The site considered here poses a mixed chemical problem: tyrosine-rich strands lie among loops bearing aromatic and charged residues, so a binder must cover nonpolar surface while satisfying the polar groups it buries. The target is the major paralogous domain-containing protein from Fibrobacter, and the binder is a nanobody. All structures and binding effects below are computed, and none has been measured in the laboratory.

Target sequence: MKMYQMLFGIAALGVSCFNAACSFDDSSSSAVKPDYTVYEGTLVDERDGQVYKTVTIVDKYDDSVTWMAENLNFEPKIGKSFCHECEKYGRLYTWAAAVDSAAEFSDEAKGFGFHNFMLSGYIELEGHVRGVCPEGWRLIDYNDFDWFRMLTKSGDPVNYAVKMMKSATDWNGIDEFGLNILPAGYHYEGTYYATPSAEPEHVVEWREGGEAAYFWTSNDHGNADGAFAEYFAPENYDPVFPDVQKSKVLTKFYGLSVRCIKR

Starting nanobody: QVQLQESGGGLEQPGGSLRLSCATSGVSVSSVNMGWYRQAPGKQRELVATFYINVFTDYADFVEGRFTISRDNAKNTVYLQMNGLRPEDTAVYYCHAEGADYSAQTAVEYWGQGTQVTVSS

Folding the sequences together gives this model.
């Protein structure tokens, strides 16, 4: 609905019974423009027909970004992914699957999975990639969540942007942006040595489900062992600072959540 | 065979210092993420500091700049320098290594036996 400003005689802040003003939704003609506006939308992943909620955030300069408001739940044919309550939390992807090292969907990360030394020598994946995201979308990088920190106001609590990003109904956030970040945890599969004298154990575990969130990024670490993830810590992780969010380097074989941004 | 052996724990006064060592064999400390965790009685094991493969250190917020993780690649050893000790730092401190087994194409984690740190109240 459009609001009209009077060019001259500033719209009278008038009695609510003035019918000419009923053509728009506000009795004030000088409403303050918000620093940002959130629009809800949807995305159909044409590969499997799944429908995801999206959010578009438009700032006061009319610059916009569009995010998936759910974790990706697409099951690739080649890349490894795992389901731990994936109807609620989406699937968890190895880094090779997240960046699409197998080039199932694009060539942008071909060969950069867990053996970048074998295919491309000792080089890092650089730049944004589609990864396992739907066509026209990209995997996040480690700066993408930080953008929301610039939308908080003077006087907001410490880490308030993180609280604004997290789900209100299924976590401990307020979901102000509609991003609905969920505590999907991570998938571990590997060999576990509990002590130096313990027998090794092969384990397959869903760790920190309902407690923490981990997202793969397109940021490689520069060797074969790790890549950058964005980490949303459990409730009560830090007794002083609530709502901790930071980057971590994790082993590329871990299964983590994927979130996508429209290109 | 990968071995993580902690040493350097002990009894200290508030405000004092300790240096923990994790002597490592069977894997290069420069090829895996090395870290320190702690576990106080009745609490879950919690991260103290991590040295991500040759690049980053990361600290739990409760460290408040008092602890420094470092390593010596020639000795294949990781350290935790703990300054400004408080009674709340009383715990068993564990060395941790995390990496990939490329032959098995899986993750791998190793823990040490732990070393006790006690700060008098």
């Amino acid at each position: 609905m459009k609001m009209y400003q009077m060019l001259f005689g500033i719209a009278a802040l008038g009695v609510s019974c003035f019918n000419a003003a009923c053509s728009f939704d506000d009795s004030s003609s000088s409403a303050v423009k918000p620093d940002y506006t959130v629009y809800e939308g949807t995305l159909v992943d044409e590969r499997d027909g799944q429908v995801y909620k999206t959010v578009t955030i438009v700032d006061k300069y009319d610059d916009s970004v569009t995010w998936m408001a759910e974790n990706l739940n697409f099951e690739p044919k080649i890349g490894k992914s795992f389901c731990h309550e994936c109807e609620k939390y989406g699937r968890l992807y190895t880094w090779a699957a997240a960046v699409d090292s197998a080039a199932e969907f694009s060539d942008e990360a071909k060969g950069f999975g867990f053996h970048n030394f074998m295919l491309s020598g000792y080089i890092e994946l650089e730049g944004h990639v589609r990864g396992v995201c739907p066509e026209g979308w990209r995997l996040i990088d480690y700066n993408d969540f930080d953008w929301f920190r610039m939308l908080t106001k003077s006087g907001d609590p410490v880490n308030y942007a993180v609280k604004m990003m997290k789900s209100a109904t299924d976590w401990n956030g307020i979901d102000e942006f509609g991003l609905n970040i969920l505590p999907a945890g991570y998938h571990y599969e590997g060999t576990y040595y509990a002590t130096p004298s313990a027998e090794p154990e092969h384990v397959v575990e869903w760790r920190e489900g309902g407690e923490a969130a981990y997202f793969w990024t397109s940021n490689d670490h520069g060797n074969a062992d790790g890549a950058f993830a964005e980490y949303f810590a459990p409730e009560n992780y830090d007794p002083v600072f609530p709502d901790v969010q930071k980057s971590k380097v994790l082993t590329k074989f871990y299964g983590l959540s994927v979130r996508c941004i429209k290109r | 065979q990968v071995q993580l052996q902690e040493s350097g724990g002990g009894l200290e006064q508030p405000g004092g210092s300790l240096r923990l060592s994790c002597a490592t064999s069977g894997v290069s400390v420069s090829s895996v993420n090395m870290g320190w965790y702690r576990q106080a009685p009745g609490k879950q094991r919690e991260l103290v500091a991590t040295f991500y493969i040759n690049v980053f250190t990361d600290y739990a917020d409760f460290v408040e700049g008092r602890f420094t993780i470092s390593r010596d690649n020639a000795k294949n050893t990781v350290y935790l320098q703990m300054n400004g000790l408080r009674p709340e730092d009383t715990a068993v401190y564990y060395c941790h290594a995390e990496g990939a087994d490329y032959s098995a194409q899986t993750a791998v984690e190793y823990w040490g036996q732990g070393t006790q740190v006690t700060v008098s109240s």

Numbering is sequential along each chain and follows no antibody scheme. Each step mutates the template, the best nanobody so far, and target residues are marked as such. Initially, CDR3 residues Ala107 and Glu109 and framework Trp111 pair their backbones with the target stretch from Glu189 to Tyr193, while CDR2 lies near target Val249.

## Step 1: position 108

With Val108Lys, the complex is predicted to be more loosely bound. Val108 rests against target Thr191 and Tyr193, whereas the lysine variant cannot be placed reliably. A compact, branched side chain probably suits this paired strand better than a long, charged one.

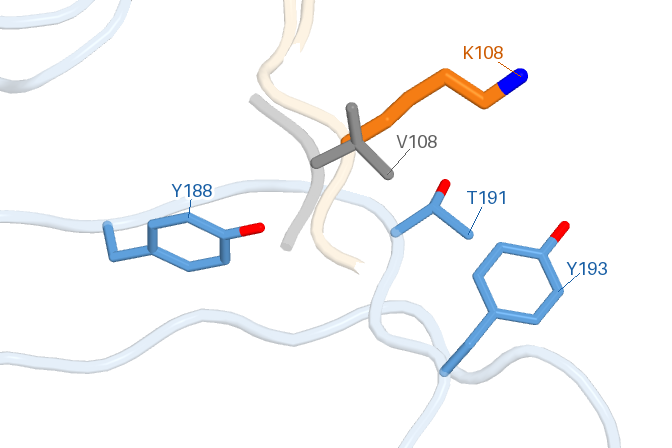
Val108Lys near target Tyr188, Thr191 and Tyr193, with the old side chain gray, the new one orange and target residues blue. Dashes in these pictures mark polar contacts in a single prediction; some don't hold up in repeat predictions, and the text doesn't count them.

## Step 2: positions 31 and 99

Ser31Glu with Gly99Leu gives what is probably a worse binder, by prediction. In CDR1, glutamate loses serine's faint contact with target Asp225. In CDR3, glycine grazes target Thr251, and leucine grazes Asp225 instead. Charge repulsion or added bulk could be responsible, but their effects are not separated.

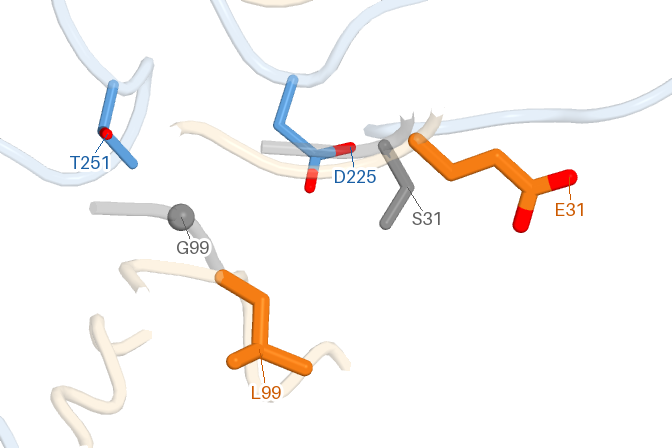
Ser31Glu and Gly99Leu with target Asp225 and Thr251.

## Step 3: position 106

Thr106Phe is predicted to underperform the template by a wide margin. Threonine lies against target Glu189, and phenylalanine leaves the binding geometry uncertain. A large ring may be hard to accommodate just before the backbone pairing begins.

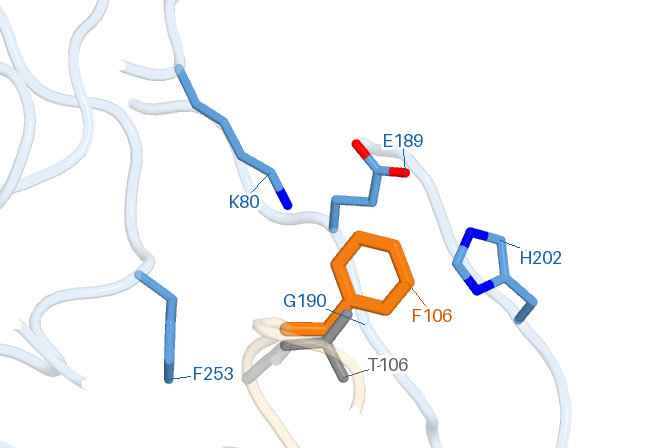
Thr106Phe near target Glu189, Gly190 and Phe253.

## Step 4: position 52

With Tyr52Gly, the modelled complex seems more tightly bound, and this variant becomes the template. The CDR2 tyrosine contacts target Lys248 and Val249, while glycine has no lasting partner. Asn54 replaces Phe56 against target Val249, Glu109 gains a backbone hydrogen bond to target Tyr188, and Asp61 is no longer near the like-charged target Asp238. Removing the ring may let the loop settle more favorably, even though Thr106 loosens from target Glu189.

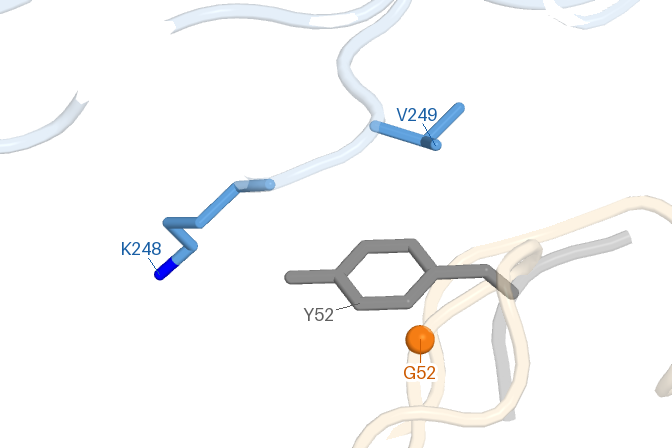
Tyr52Gly with target Lys248 and Val249.

## Step 5: position 33

Asn33Ser is expected to make a much worse binder. The CDR1 asparagine hydrogen-bonds to the backbone of target Val249, a bond that serine is presumably too short to make. Tyr102 also loses backbone hydrogen bonds with target Ala224 and Asp225, suggesting that Asn33 helps position the wider interface.

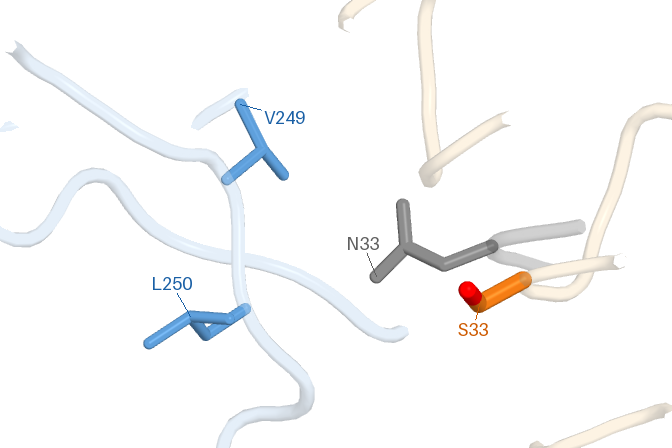
Asn33Ser with target Val249 and Leu250.

## Step 6: position 110

Tyr110Phe falls far short of the template in the prediction. Both rings sit against target Tyr193, and Asp61 and Gln105 even gain contacts. The hydroxyl appears to matter, but the contacts do not explain why.

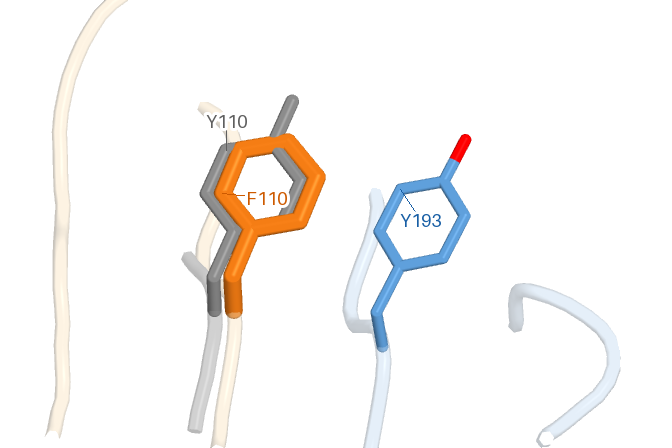
Tyr110Phe beside target Tyr193.

## Step 7: position 108

With Val108Trp, predicted binding is much looser. Valine's fit against target Thr191 and Tyr193 gives way to an arrangement too uncertain to interpret. Since both lysine and tryptophan fare poorly, size or shape probably matters more here than hydrophobicity alone.

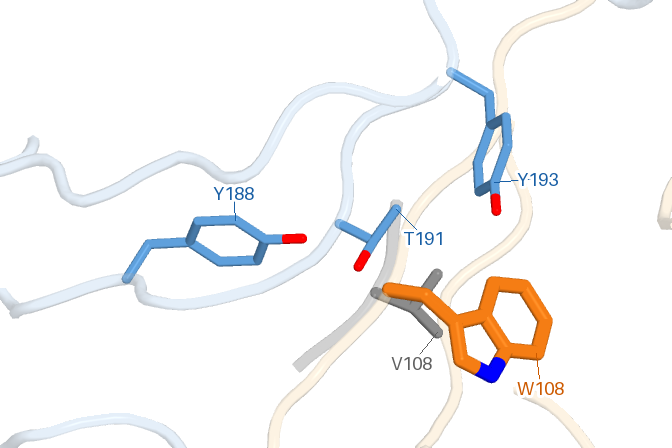
Val108Trp near target Tyr188, Thr191 and Tyr193.

## Step 8: positions 30 and 107

Ser30Tyr with Ala107Gly is computed to be a worse binder. Neither residue at position 30 holds a target contact. Glycine keeps the backbone bonds to target Glu189 and Thr191 but lacks the methyl that meets target Tyr188 and Tyr254. That loss is a plausible cause, although it is not isolated, and Tyr102 also withdraws from target Ala224.

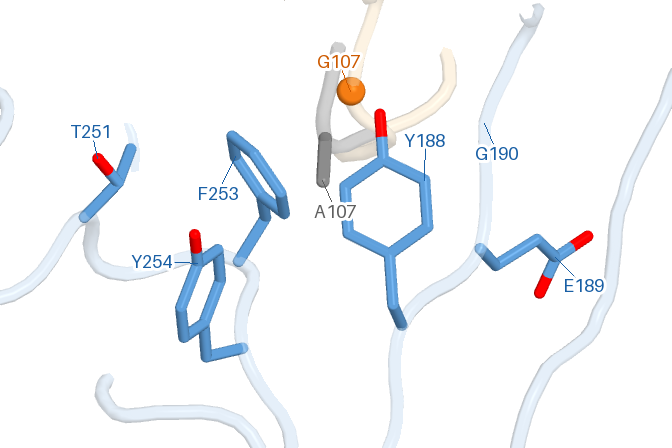
Ala107Gly near target Tyr188, Glu189 and Tyr254.

## Step 9: position 107

Ala107Ile is predicted to underperform the template. Isoleucine retains alanine's contacts and also reaches target Phe253. However, Val108 loses target Thr191 and Tyr102 loses target Ala224, so the extra bulk may displace neighboring parts of CDR3.

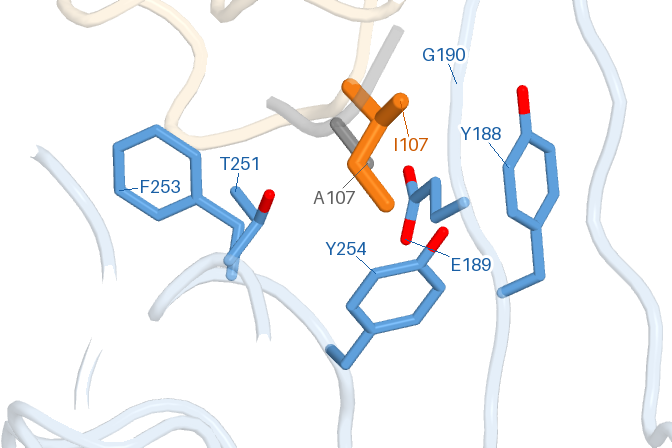
Ala107Ile near target Tyr188, Phe253 and Tyr254.

## Step 10: positions 53 and 106

With Ile53Leu and Thr106Ser, the modelled complex seems more loosely bound. Leucine keeps the CDR2 contact with target Val249 and adds target Ala224, which Tyr102 loses. Serine, like threonine in this template, only skims target Glu189 and its surroundings. These small shifts identify neither mutation as the cause.

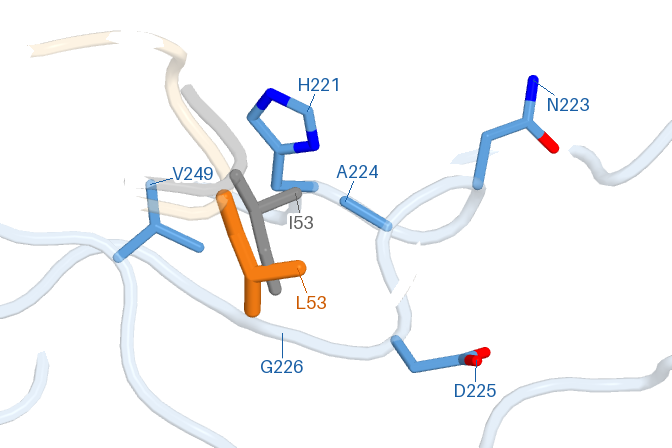
Ile53Leu near target Ala224 and Val249.

## Step 11: positions 107 and 110

Ala107Gly with Tyr110Met probably makes a worse binder, according to the prediction. Glycine again gives up target Tyr188 and Tyr254, methionine maintains contact with target Tyr193, and Val108 loses target Thr191. Both variants containing Gly107 fare worse, but each carries another mutation that may contribute.

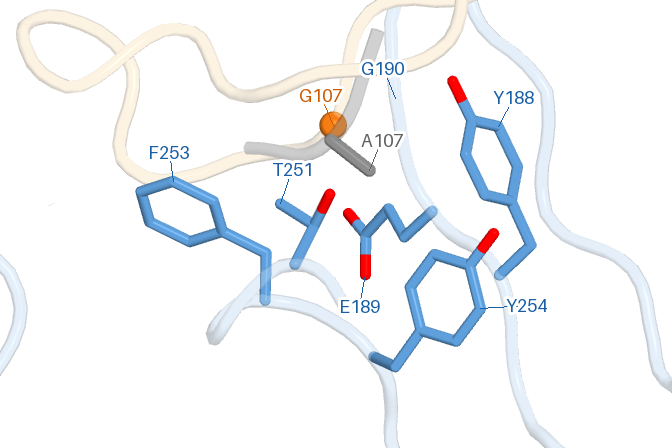
Ala107Gly near target Tyr188, Thr191's neighbor Gly190, and Tyr254.

## Step 12: position 30

Ser30Asp roughly matches the template in predicted binding and is not retained. Neither side chain engages the target consistently, which probably explains why the charge is tolerated. A new contact between Ala100 and target Asp225 brings no evident benefit.

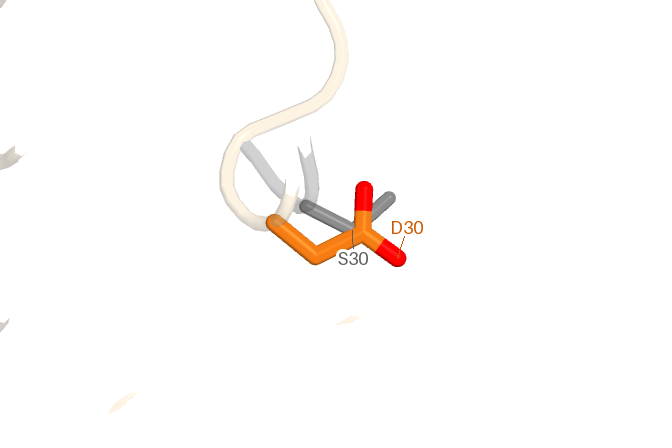
Ser30Asp, with no target residue close enough to be drawn.

## Step 13: position 99

With Gly99Gln, the complex is predicted to be far more loosely bound. Glycine brushes target Thr251, while the glutamine variant has no dependable placement. Together with the earlier leucine-containing variant, this suggests that CDR3 needs glycine's small size or backbone freedom here.

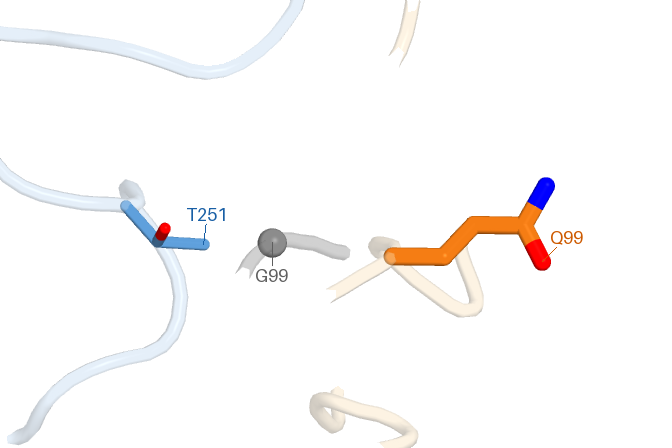
Gly99Gln beside target Thr251.

## Step 14: position 102

Tyr102Arg is predicted to be a better binder and becomes the template. Tyrosine contacts target Phe114, His115, Ala224, Asp225 and Phe253, with hydrogen bonds to Ala224 and Asp225. Arginine concentrates on target Asp225, forming a salt bridge. Asn54 and Thr106 also gain hydrogen bonds to the backbones of target Ser247 and Glu189, respectively. Complementary charge appears to outweigh the broader aromatic contact.

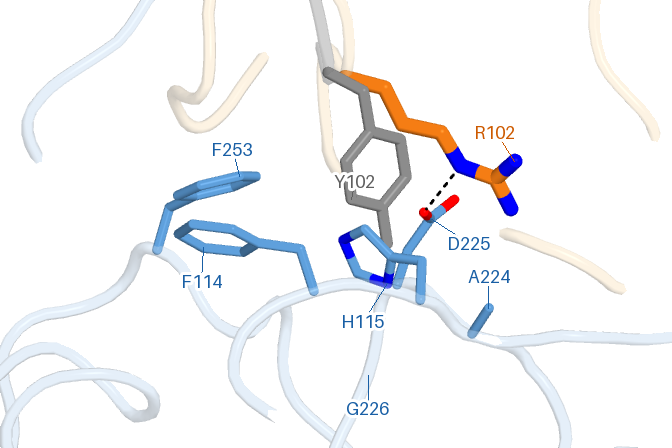
Tyr102Arg near target Phe114, His115, Asp225 and Phe253.

## Step 15: position 31

Ser31Asp is computed to perform about as well as the template, which stays unchanged. Serine has no stable partner here, and aspartate only approaches the edge of target Asn223 and Ala224, apparently too lightly to matter.

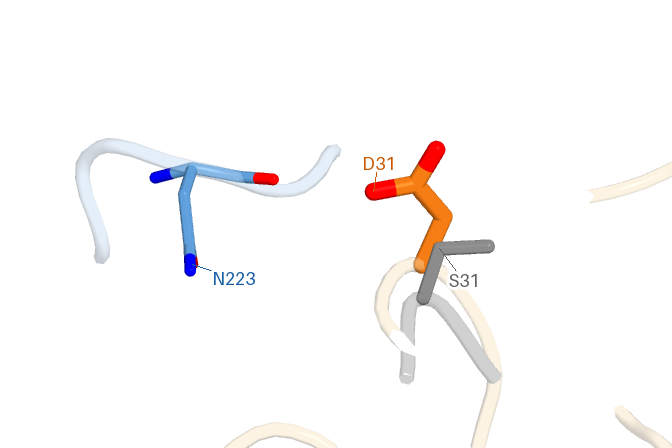
Ser31Asp beside target Asn223.

## Step 16: position 53

With Ile53Arg, predicted binding is looser. Arginine preserves the contact with target Val249 and adds a hydrogen bond to target Thr251. However, the bonds that Asn54 and Thr106 gained in step 14 disappear, so accommodating the long, charged side chain may cost more than it returns.

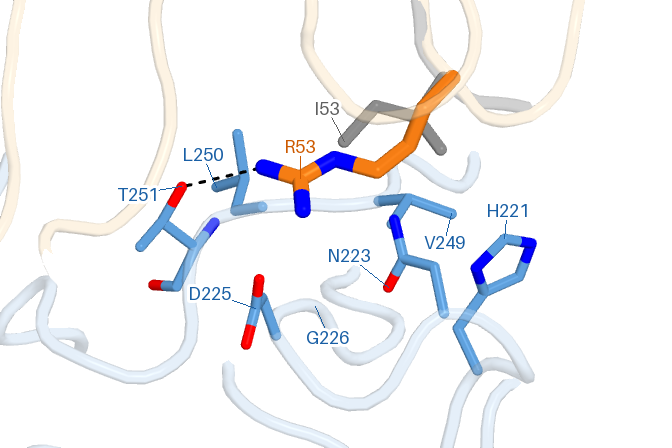
Ile53Arg near target Val249 and Thr251.

## Step 17: positions 31 and 98

Ser31Asp with Glu98Val is predicted to make a better binder, and both mutations are retained. Aspartate now settles against target Ala224. In CDR3, valine replaces glutamate's hydrogen bond to target Tyr254 with nonpolar contact against that residue. Asn54 gains a bond to the backbone of target Val249, while hydrogen bonds from Ala107 to target Glu189 and from Trp111 to target Tyr192 are lost. Because Ser31Asp alone is neutral, Glu98Val probably drives the gain, perhaps by removing a charge from aromatic surroundings, although the mutations may cooperate.

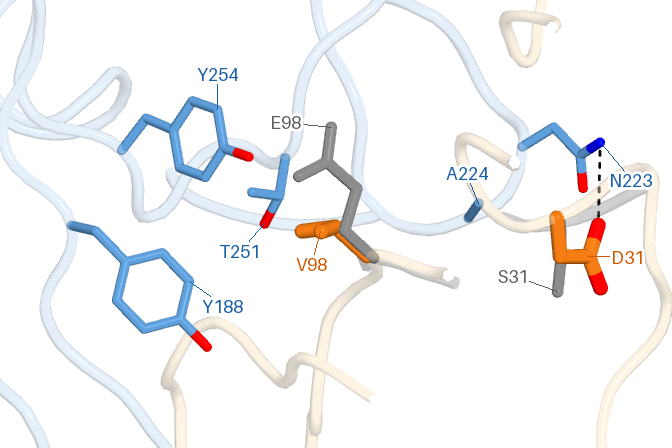
Glu98Val and Ser31Asp with target Tyr188, Asn223, Ala224 and Tyr254.

## Final design and site requirements

The best design carries Ser31Asp, Tyr52Gly, Glu98Val and Tyr102Arg. It is predicted to bind far better than the starting nanobody, and its interface is modelled with confidence.

Final nanobody: QVQLQESGGGLEQPGGSLRLSCATSGVSVSDVNMGWYRQAPGKQRELVATFGINVFTDYADFVEGRFTISRDNAKNTVYLQMNGLRPEDTAVYYCHAVGADRSAQTAVEYWGQGTQVTVSS

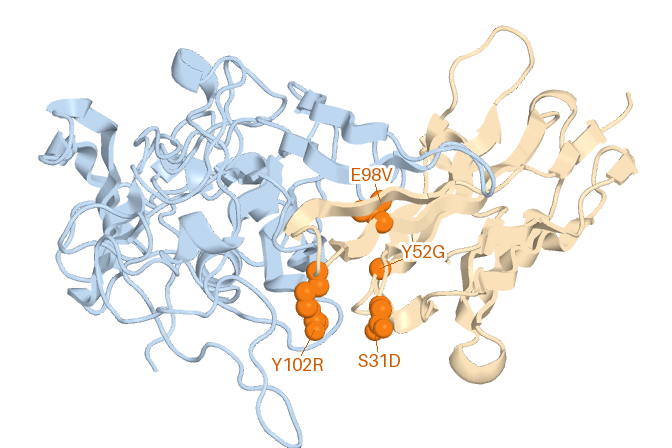
The final complex, with the target pale blue, the binder pale orange and side chains that differ from the start as orange spheres.

The predictions favor a binder that pairs its backbone with target Thr191 and Tyr193 through Ala107, Glu109 and Trp111. Along this strand, they favor small Ala107 against target Tyr188 and Tyr254, compact Val108 against target Thr191, and Tyr110, hydroxyl included, against target Tyr193. Nearby, nonpolar Val98 appears to suit target Tyr254.

Charge is favored where it has a partner: Arg102 meets target Asp225, and the untested Glu109 and Asp58 form salt bridges with target Arg207 and with target Lys246 and Lys248, respectively. Around target Val249, the preferred arrangement combines hydrogen bonds from Asn33 and Asn54, nonpolar Ile53, and glycine at position 52. Positions 30 and 31 tolerate aspartate.

The predictions argue against enlarging Gly99, Thr106, Ala107 or Val108, shortening Asn33, or placing arginine at position 53. An added contact is not favored when it comes at the expense of the surrounding fit.